The binder, an antibody Fv, covered two helical stretches of the bacterial 30S ribosomal protein S23 and the loop leading into the second. This surface mixed small nonpolar side chains with glutamates, histidines and a glutamine.

Target sequence: MRDYRKLSVWHKAHTLTLAIYETTQGFPSSERFGLVPQMRRAASSAPSNLAEGCGRGSDADFARFVRIAAGSVNELEYQCLLARDLHYLPAAHADERMRECAEIRRMLVGLLSSLAPPTPHPPSPRSTPPDEDAR

Starting Fv: VH: EVQLVQSGAEVKKPGSSVKVSCKASGYDFTRYYIHWVRQAPGQGLEWIGEIGFLASIAKYNQKFKDRATLTVDKSTSTAYMELSSLRSEDTAVYYCARDLRHGFYFGFAVWGQGTLVTVSS VL: DIQMTQSPSSVSASVGDRVTITCKASQSISNELAWYQQKPGKSPKLLIYKASNLASGVPSRFSDSGSGTDFTLTISSLQPEDFATYFCQQLGSFPLTFGGGTKVEIK

A model of the two together, with the target as the first chain:
């Protein structure tokens, strides 16, 4: 089992979640049961899925939750764009939140790559010279 | 009453640091950003950065990124601006300010009284 | 960074005069503009936000026009209490930036 608090991407996702809770406080009251809870759900889903994946027993299971977290980050990025275009959120803040989403997504892709099964290791060059050349 | 009350004037030597406080009262401070702005004598206004009480995430003007630190203390409703490696050009009145409406950039409707920081040898 | 160019840098005027101050952004900021009044030794006071909205308690002689890059603050009939320095501010992009100021003085 992994400790999710040791993942830098988890800390960034948690911080983004707090920023979304702060930011969505300024949305119109008409969105209290609309875009506000939807954005907060998408934001909190990212670090929640990372934490759940850390409790799983295999890298394949962990990777599945990392992919779910990436999907939530994409949804949130769109919702920030929507909020900007509806004038619920100042452009400066919306653009910052979308950059934060993009950074987290890049980190999640990197984490997924580190979980991929290693390619078969060719035989040691010192023990199997012909295979080394056949590459 | 909505108020931002800043710490008193400071005289500093070059190379030192200063930490200015801004105590918020009369509103739900977790819903607003605090901005920091400075004004050199006889000069215009310069935005240093912003910070929110809920997320405690600061955004800086790049000009100050390496020297400015913005923090908040939720338990005392107080925002702080620390500026390090002070130079004579940092002599200014430092203001904290708050947005007109929670979560929006309409304009800074509430200002602290200002804190004069003088940097001299 | 978005540069805010204010003109004129100063204006001498009499009570009752119409005063116009311009502010130009180096890039479009839509309507994300505020105007401030500052008197000597005092904090700035918000006059206008979102390029057209008067802040609470601001007299109707203050108005703004413009959008995108070109904005104008107008004082329709200058009063004795209006002698101050005026700043515009863009809030559309980080870093938030101010114009250089326009000092309105008694002629």
């Amino acid at each position: 089992m992994r400790d999710y608090r040791k993942l830098s991407v988890w800390h960034k996702a948690h911080t983004l979640t707090l920023a979304i809770y702060e930011t969505t406080q300024g949305f119109p009251s008409s969105e209290r049961f609309g875009l506000v809870p939807q954005m907060r759900r998408a934001a909190s889903s990212a670090p929640s899925n990372l934490a759940e994946g850390c409790g799983r027993g295999s890298d394949a299971d962990f990777a599945r939750f990392v992919r779910i977290a990436a999907g939530s980050v994409n949804e949130l990025e769109y919702q920030c764009l929507l909020a900007r275009d509806l004038h619920y959120l100042p452009a400066a803040h919306a653009d910052e939140r979308m950059r934060e989403c993009a950074e987290i997504r890049r980190m999640l892709v990197g984490l997924l790559s580190s979980l991929a099964p290693p390619t078969p290791h060719p035989p040691s060059p010192r023990s199997t010279p012909p295979d080394e050349d056949a590459r | 009453e909505v108020q931002l009350v800043q710490s008193g004037a400071e005289v500093k030597k070059p190379g030192s640091s200063v930490k200015v406080s801004c105590k918020a009262s009369g509103y739900d401070f977790t819903r607003y950003y605090i901005h920091w702005v400075r004004q050199a004598p006889g000069q215009g206004l310069e935005w240093i950065g912003e910070i929110g009480f809920l997320a405690s995430i600061a955004k800086y003007n790049q000009k100050f990124k390496d020297r400015a630190t913005l923090t908040v203390d939720k338990s005392t409703s107080t925002a702080y601006m620390e500026l390090s490696s002070l130079r004579s050009e940092d002599t200014a009145v430092y203001y904290c300010a708050r947005d007109l409406r929670h979560g929006f950039y309409f304009g800074f409707a509430v200002w602290g009284q200002g804190t004069l920081v003088t940097v001299s040898s | 960074d978005i540069q805010m160019t204010q003109s004129p840098s100063s204006v001498s005027a009499s009570v009752g005069d119409r005063v116009t101050i311009t502010c130009k952004a180096s890039q479009s900021i839509s309507n994300e503009l505020a105007w401030y009044q500052q008197k000597p030794g005092k904090s700035p006071k918000l006059l206008i936000y979102k390029a057209s909205n008067l802040a609470s308690g601001v007299p109707s002689r203050f108005s703004d026009s413009g959008s995108g890059t070109d904005f104008t603050l107008t004082i329709s009939s200058l009063q004795p209490e209006d002698f101050a320095t005026y700043f515009c501010q863009q809030l559309g992009s980080f870093p938030l930036t101010f114009g250089g100021g326009t000092k309105v003085e008694i002629k």

Residues are numbered sequentially along each chain, not by an antibody scheme. At the start, heavy CDR-H1 and CDR-H2 lay mainly along the target helix bearing Glu22 and Gln25. CDR-H3 reached from target Gly26 to Pro90 and His93, and light CDR-L3 met target Ala92 and His93. All structures and changes in binding were computed, not observed in experiments. Each candidate was built on, and compared with, the best design so far, called the template.

## Candidate 1: heavy Gly103Ile

Heavy Gly103, in CDR-H3, only grazed target Gly26 and Pro90. With isoleucine there, predicted affinity fell, and the template was kept. The complex could not be modelled reliably, so the cause was uncertain. A branched side chain may have restricted a loop shape that glycine allowed.

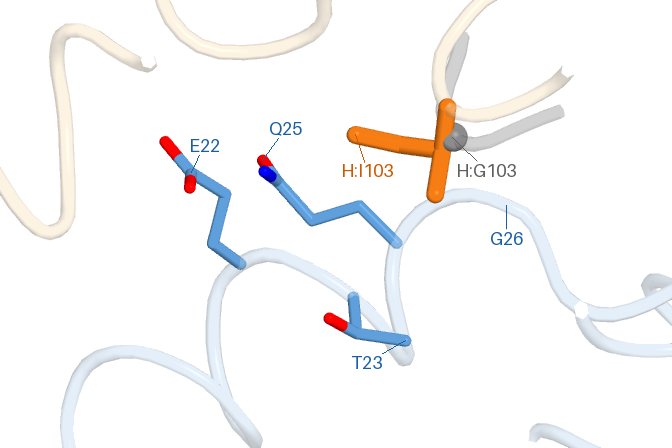
Heavy Gly103Ile, with the old residue in gray, the new one in orange and target Glu22, Thr23, Gln25 and Gly26 in blue. Here and below, any dashes link polar atoms that lie close in one sampled model; the text follows the consensus of the predictions, so the two can differ.

## Candidate 2: heavy Gly52Tyr and Phe104Asn

Heavy Gly52, in CDR-H2, had faint contact with target Glu22, while heavy Phe104, in CDR-H3, rested against target Gly26 and Tyr88. Together, the substitutions greatly reduced predicted binding and were dropped. No dependable structure emerged. Crowding by the tyrosine or loss of the phenylalanine's packing could have been responsible.

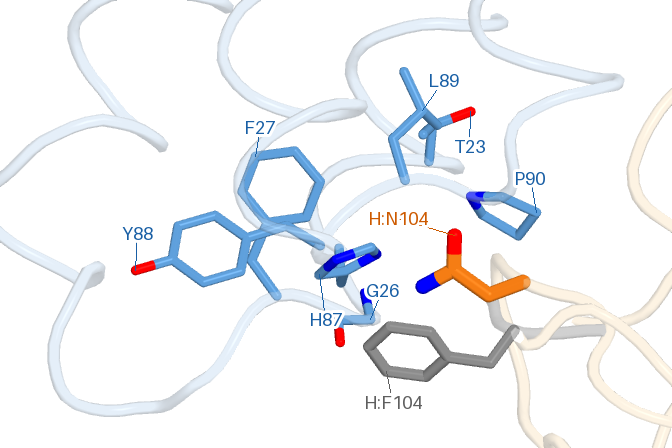
Heavy Phe104Asn among target residues including Gly26, Phe27, Tyr88 and Pro90.

## Candidate 3: heavy Phe53Tyr

In CDR-H2, heavy Phe53 hydrogen-bonded to target Glu22 through its backbone. Adding a hydroxyl to its ring was predicted to destabilize the complex severely, so phenylalanine stayed. The candidate's placement was uncertain, and the earlier contact did not explain so large an effect.

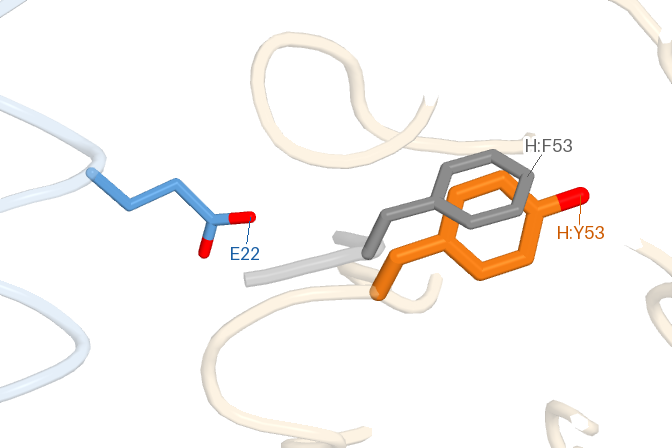
Heavy Phe53Tyr beside target Glu22.

## Candidate 4: light Glu32Phe

Light Glu32, in CDR-L1, scarcely reached target Pro90 and Ala91. Predicted affinity rose with phenylalanine, and this candidate became the template.

The ring packed against target His87, Leu89 and Pro90, a largely nonpolar patch that probably suited it better than a carboxylate. The Fv also shifted, adding hydrogen bonds from light Lys50 to the backbone of target His87 and between the backbones of heavy Gly103 and target Gly26. Heavy Thr30 and Arg31 lost hydrogen bonds to target Gln25.

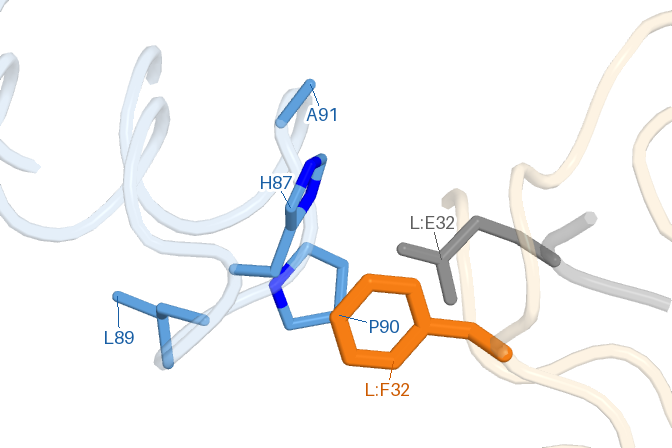
Light Glu32Phe with target His87, Leu89, Pro90 and Ala91.

## Candidate 5: light Gly92Asn

Light Gly92, in CDR-L3, lay at the fringe of target Pro90 and Ala92. Asparagine reduced predicted binding, leaving the template unchanged.

The new residue hydrogen-bonded to the backbone of target Ala91 and Ala92. However, hydrogen bonds from heavy Tyr33 to target Thr23 and from light Leu91 to target His93 disappeared, as did the packing of heavy Phe104 on target Gln25. In this template, those losses may have outweighed the gains.

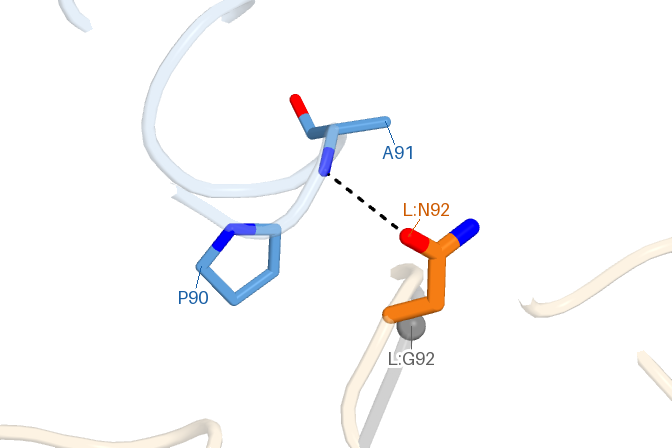
Light Gly92Asn next to target Pro90 and Ala91.

## Candidate 6: heavy His102Gly

Heavy His102, in CDR-H3, brushed target Gln25, Gly26 and Phe27. Predicted affinity fell sharply without its side chain, and the candidate was set aside. There was no trustworthy model to inspect. Given its slight contact, the histidine may have mattered more for the shape of this version of the loop.

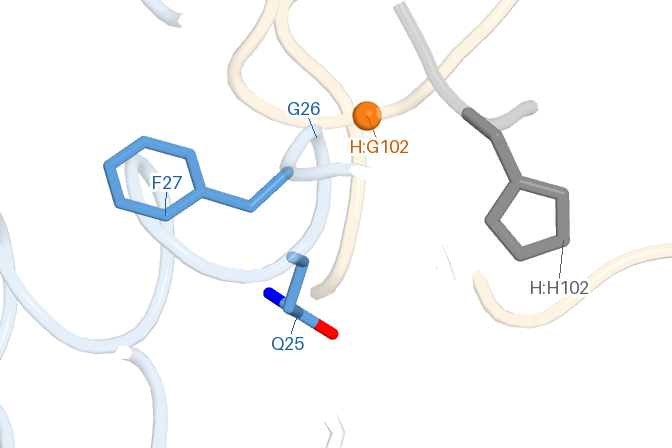
Heavy His102Gly, overlaid on the template's pose, with target Gln25, Gly26 and Phe27.

## Candidate 7: heavy Tyr105Gly and light Gly92Asn

Heavy Tyr105, in CDR-H3, lay against target Pro90 and His93, while light Gly92 skimmed target Pro90 and Ala92. The paired substitutions were predicted to stabilize the complex, and both were carried forward.

Heavy Gly105 kept only marginal contact with target Pro90, and light Asn92 again bonded to the backbone of target Ala91 and Ala92. Heavy Glu50 gained packing and a hydrogen bond with target His93, and heavy Tyr33 switched its hydrogen bond from target Thr23 to Glu22. Since the asparagine alone had been unfavorable, removing the tyrosine helped in its presence, perhaps by freeing space around target His93. Whether the asparagine now contributed was unresolved.

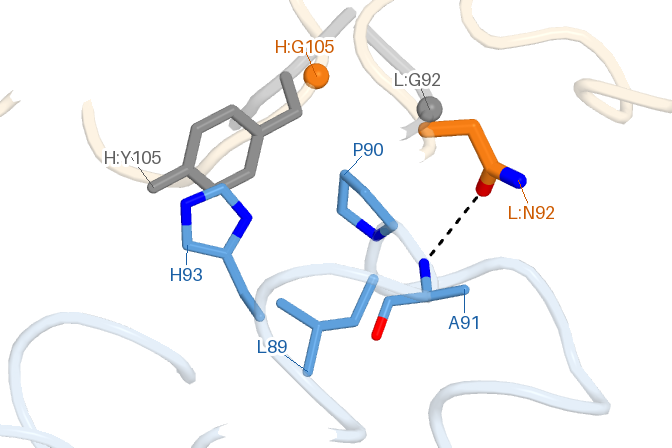
Light Gly92Asn and heavy Tyr105Gly around target Leu89, Pro90, Ala91 and His93.

## Candidate 8: heavy Phe104Gly

Heavy Phe104 now packed against target Thr23, Pro90 and His93. Predicted binding was reduced by glycine, so the template kept the ring. Heavy Gly104 hardly met target Pro90 and His93. Heavy Tyr33 gained packing on target His93 but lost its hydrogen bond to target Glu22, and heavy Ala55 settled on target Leu18 and Ala19. These adjustments apparently did not repay the lost packing in this loop.

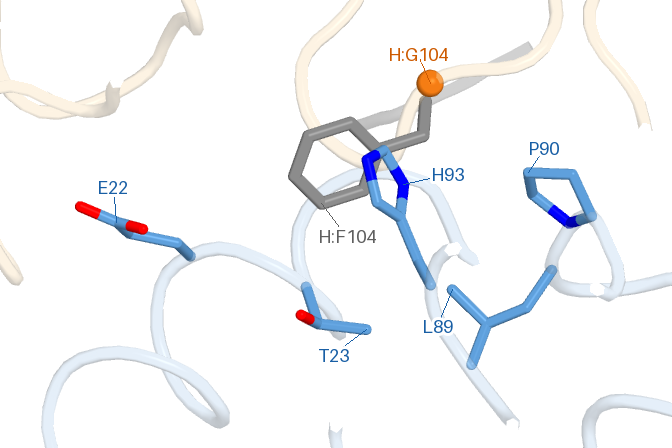
Heavy Phe104Gly with target Glu22, Thr23, Leu89, Pro90 and His93.

## Candidate 9: heavy His102Gly

In the current template, heavy His102 leaned on target Gln25 and hydrogen-bonded to its backbone. Glycine improved predicted binding and entered the template.

Heavy Gly102 made only glancing contact with target Glu22, Gln25 and Gly26, but light Phe32 and Lys50 regained contacts with target His87. The same substitution had been strongly unfavorable in candidate 6, before heavy Tyr105Gly and light Gly92Asn. With those present, trimming the histidine may have let the light chain sit closer.

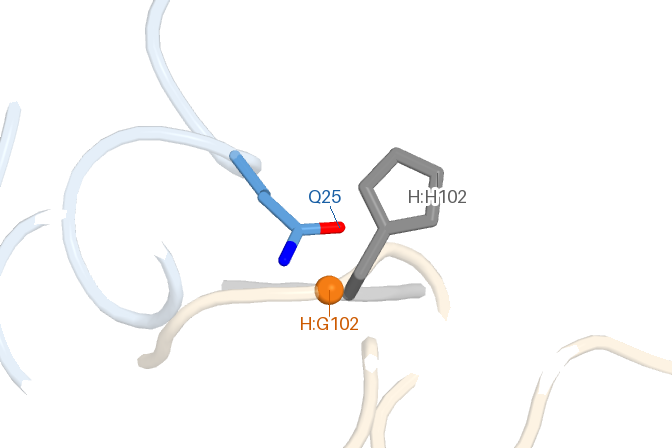
Heavy His102Gly beside target Gln25.

## Candidate 10: heavy Phe104Gly

Heavy Phe104 still covered target Thr23, Pro90 and His93. On its replacement by glycine, predicted affinity rose, giving a new template.

The glycine itself again touched little. Heavy Tyr33 packed on target His93 and moved its hydrogen bond from target Glu22 back to Thr23, while heavy Lys59 packed against target Glu96. Only heavy His102Gly distinguished this candidate from candidate 8. A loop lacking both bulky side chains plausibly let its neighbors approach the target better.

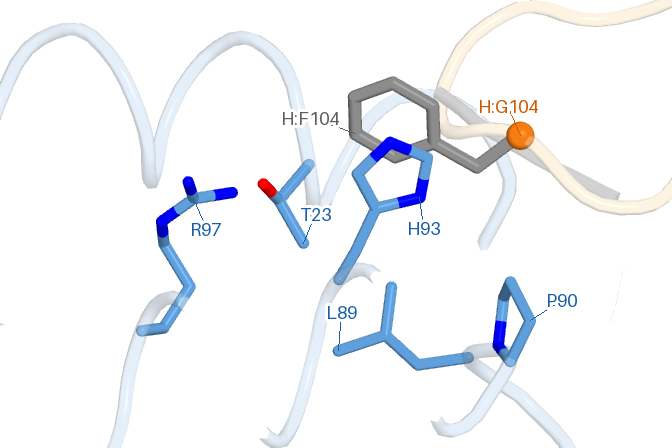
Heavy Phe104Gly with target Thr23, Leu89, Pro90, His93 and Arg97.

## Candidate 11: heavy Ala55Tyr and light Ser93Ile

Heavy Ala55, in CDR-H2, nestled against target Leu18 and Ala19, with a backbone hydrogen bond to target Glu22. Light Ser93, in CDR-L3, just reached target Ala92. The pair was predicted to destabilize the complex, and neither was kept.

The tyrosine packed on target Thr15, Ala19 and Arg97 and hydrogen-bonded to target Arg97 and Glu100, while the isoleucine made little contact. Packing on target Leu18 was lost, along with contacts of heavy Tyr33 with target Thr23 and light Phe94 with target Glu96. The new polar bonds may not have compensated, though neither substitution could be blamed alone.

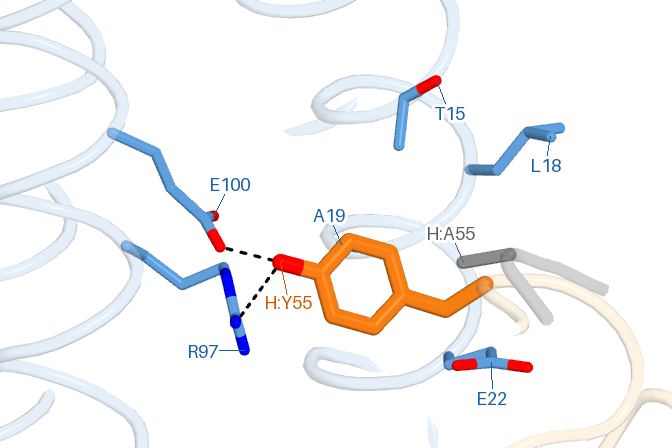
Heavy Ala55Tyr with target Thr15, Leu18, Ala19, Glu22, Arg97 and Glu100.

## Candidate 12: heavy Gly52His

Heavy Gly52 sat just within reach of target Glu22. Histidine caused a steep fall in predicted affinity and was discarded. Its ring packed on target Glu22, but heavy Leu54 lost both its packing and its backbone hydrogen bond there, and heavy Tyr33 lost its bond to target Thr23. Glycine probably left the room that the glutamate needed to reach the CDR-H2 backbone, a reading consistent with candidate 2.

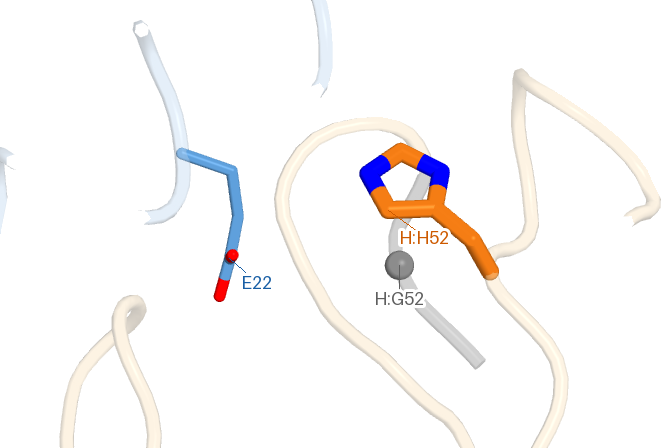
Heavy Gly52His next to target Glu22.

## Candidate 13: light Phe32Leu

Light Phe32 lay across target His87, Leu89 and Pro90. Predicted binding was greatly reduced with leucine, and the template stood. Leucine packed only on target Ala91, and hydrogen bonds from heavy Tyr33 to target Thr23 and heavy Gly103 to target His93 vanished. Hydrophobicity alone seemed insufficient, as the patch likely called for the ring's broad, flat face.

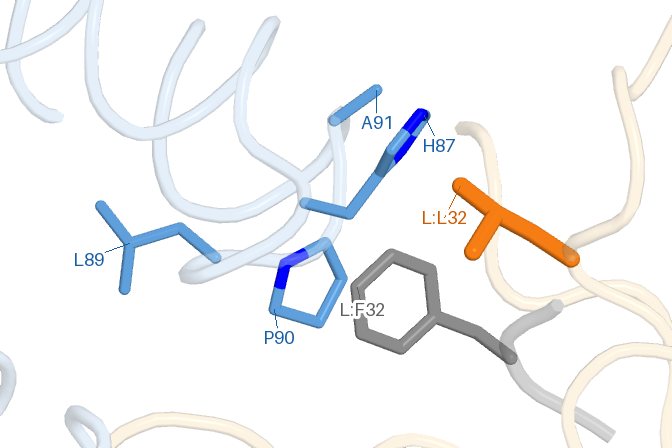
Light Phe32Leu with target His87, Leu89, Pro90 and Ala91.

## Candidate 14: heavy Gly104Met and Gly105Ile

Both heavy glycines lightly touched target Pro90, and heavy Gly104 also grazed target His93. Enlarging them was predicted to destabilize the complex strongly, so they were retained.

Methionine packed against target Gly26, Phe27 and Tyr88, and isoleucine against target Pro90 and His93. Yet heavy Gly103 lost its backbone hydrogen bond to target His93, and the light Asn92 side chain lost its bond to target Ala91. The combined bulk may have held these polar groups apart.

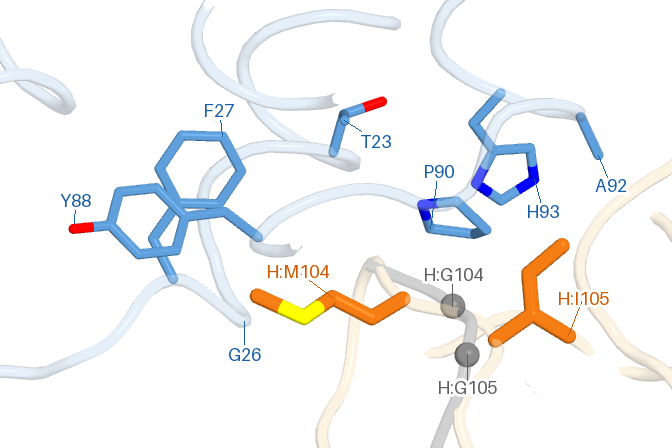
Heavy Gly104Met and Gly105Ile among target residues including Gly26, Phe27, Tyr88, Pro90 and His93.

## The resulting design

Candidate 10 ranked best overall, with predicted binding far above that of the start and a confidently modelled interface. It carried heavy His102Gly, Phe104Gly and Tyr105Gly, and light Glu32Phe and Gly92Asn.

Final Fv: VH: EVQLVQSGAEVKKPGSSVKVSCKASGYDFTRYYIHWVRQAPGQGLEWIGEIGFLASIAKYNQKFKDRATLTVDKSTSTAYMELSSLRSEDTAVYYCARDLRGGGGFGFAVWGQGTLVTVSS VL: DIQMTQSPSSVSASVGDRVTITCKASQSISNFLAWYQQKPGKSPKLLIYKASNLASGVPSRFSDSGSGTDFTLTISSLQPEDFATYFCQQLNSFPLTFGGGTKVEIK

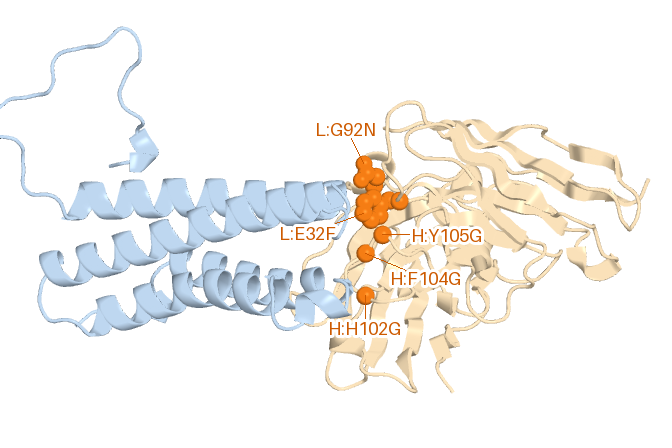
The whole final complex, with the target in pale blue, the binder in pale orange and side chains differing from the start as orange spheres.

## What the predictions favored

On the light chain, the predictions favored an aromatic ring at position 32, over glutamate or leucine, against target His87, Leu89 and Pro90. Nearby, light Asn92 supplied hydrogen bonds to the target backbone, though it was unfavorable alone, and light Phe94 covered target Ala92, His93 and Glu96.

On the heavy chain, they favored glycine at 52 and phenylalanine over tyrosine at 53. Nonpolar heavy Leu54 and small heavy Ala55 packed on target Leu18 and offered their backbones to target Glu22. Other modelled anchors were never varied: heavy Arg31 on target Gln25, heavy Tyr33 and Glu50 on target His93, and heavy Lys59 in a salt bridge with target Glu96.

In CDR-H3, they favored glycines from heavy 102 through 105, but order mattered. Heavy Gly102 helped only after heavy Gly105 and light Asn92 were in place, and heavy Gly104 only after heavy Gly102. The predictions argued against adding bulk at heavy 52 or refilling this glycine stretch, where new packing came at the expense of existing hydrogen bonds.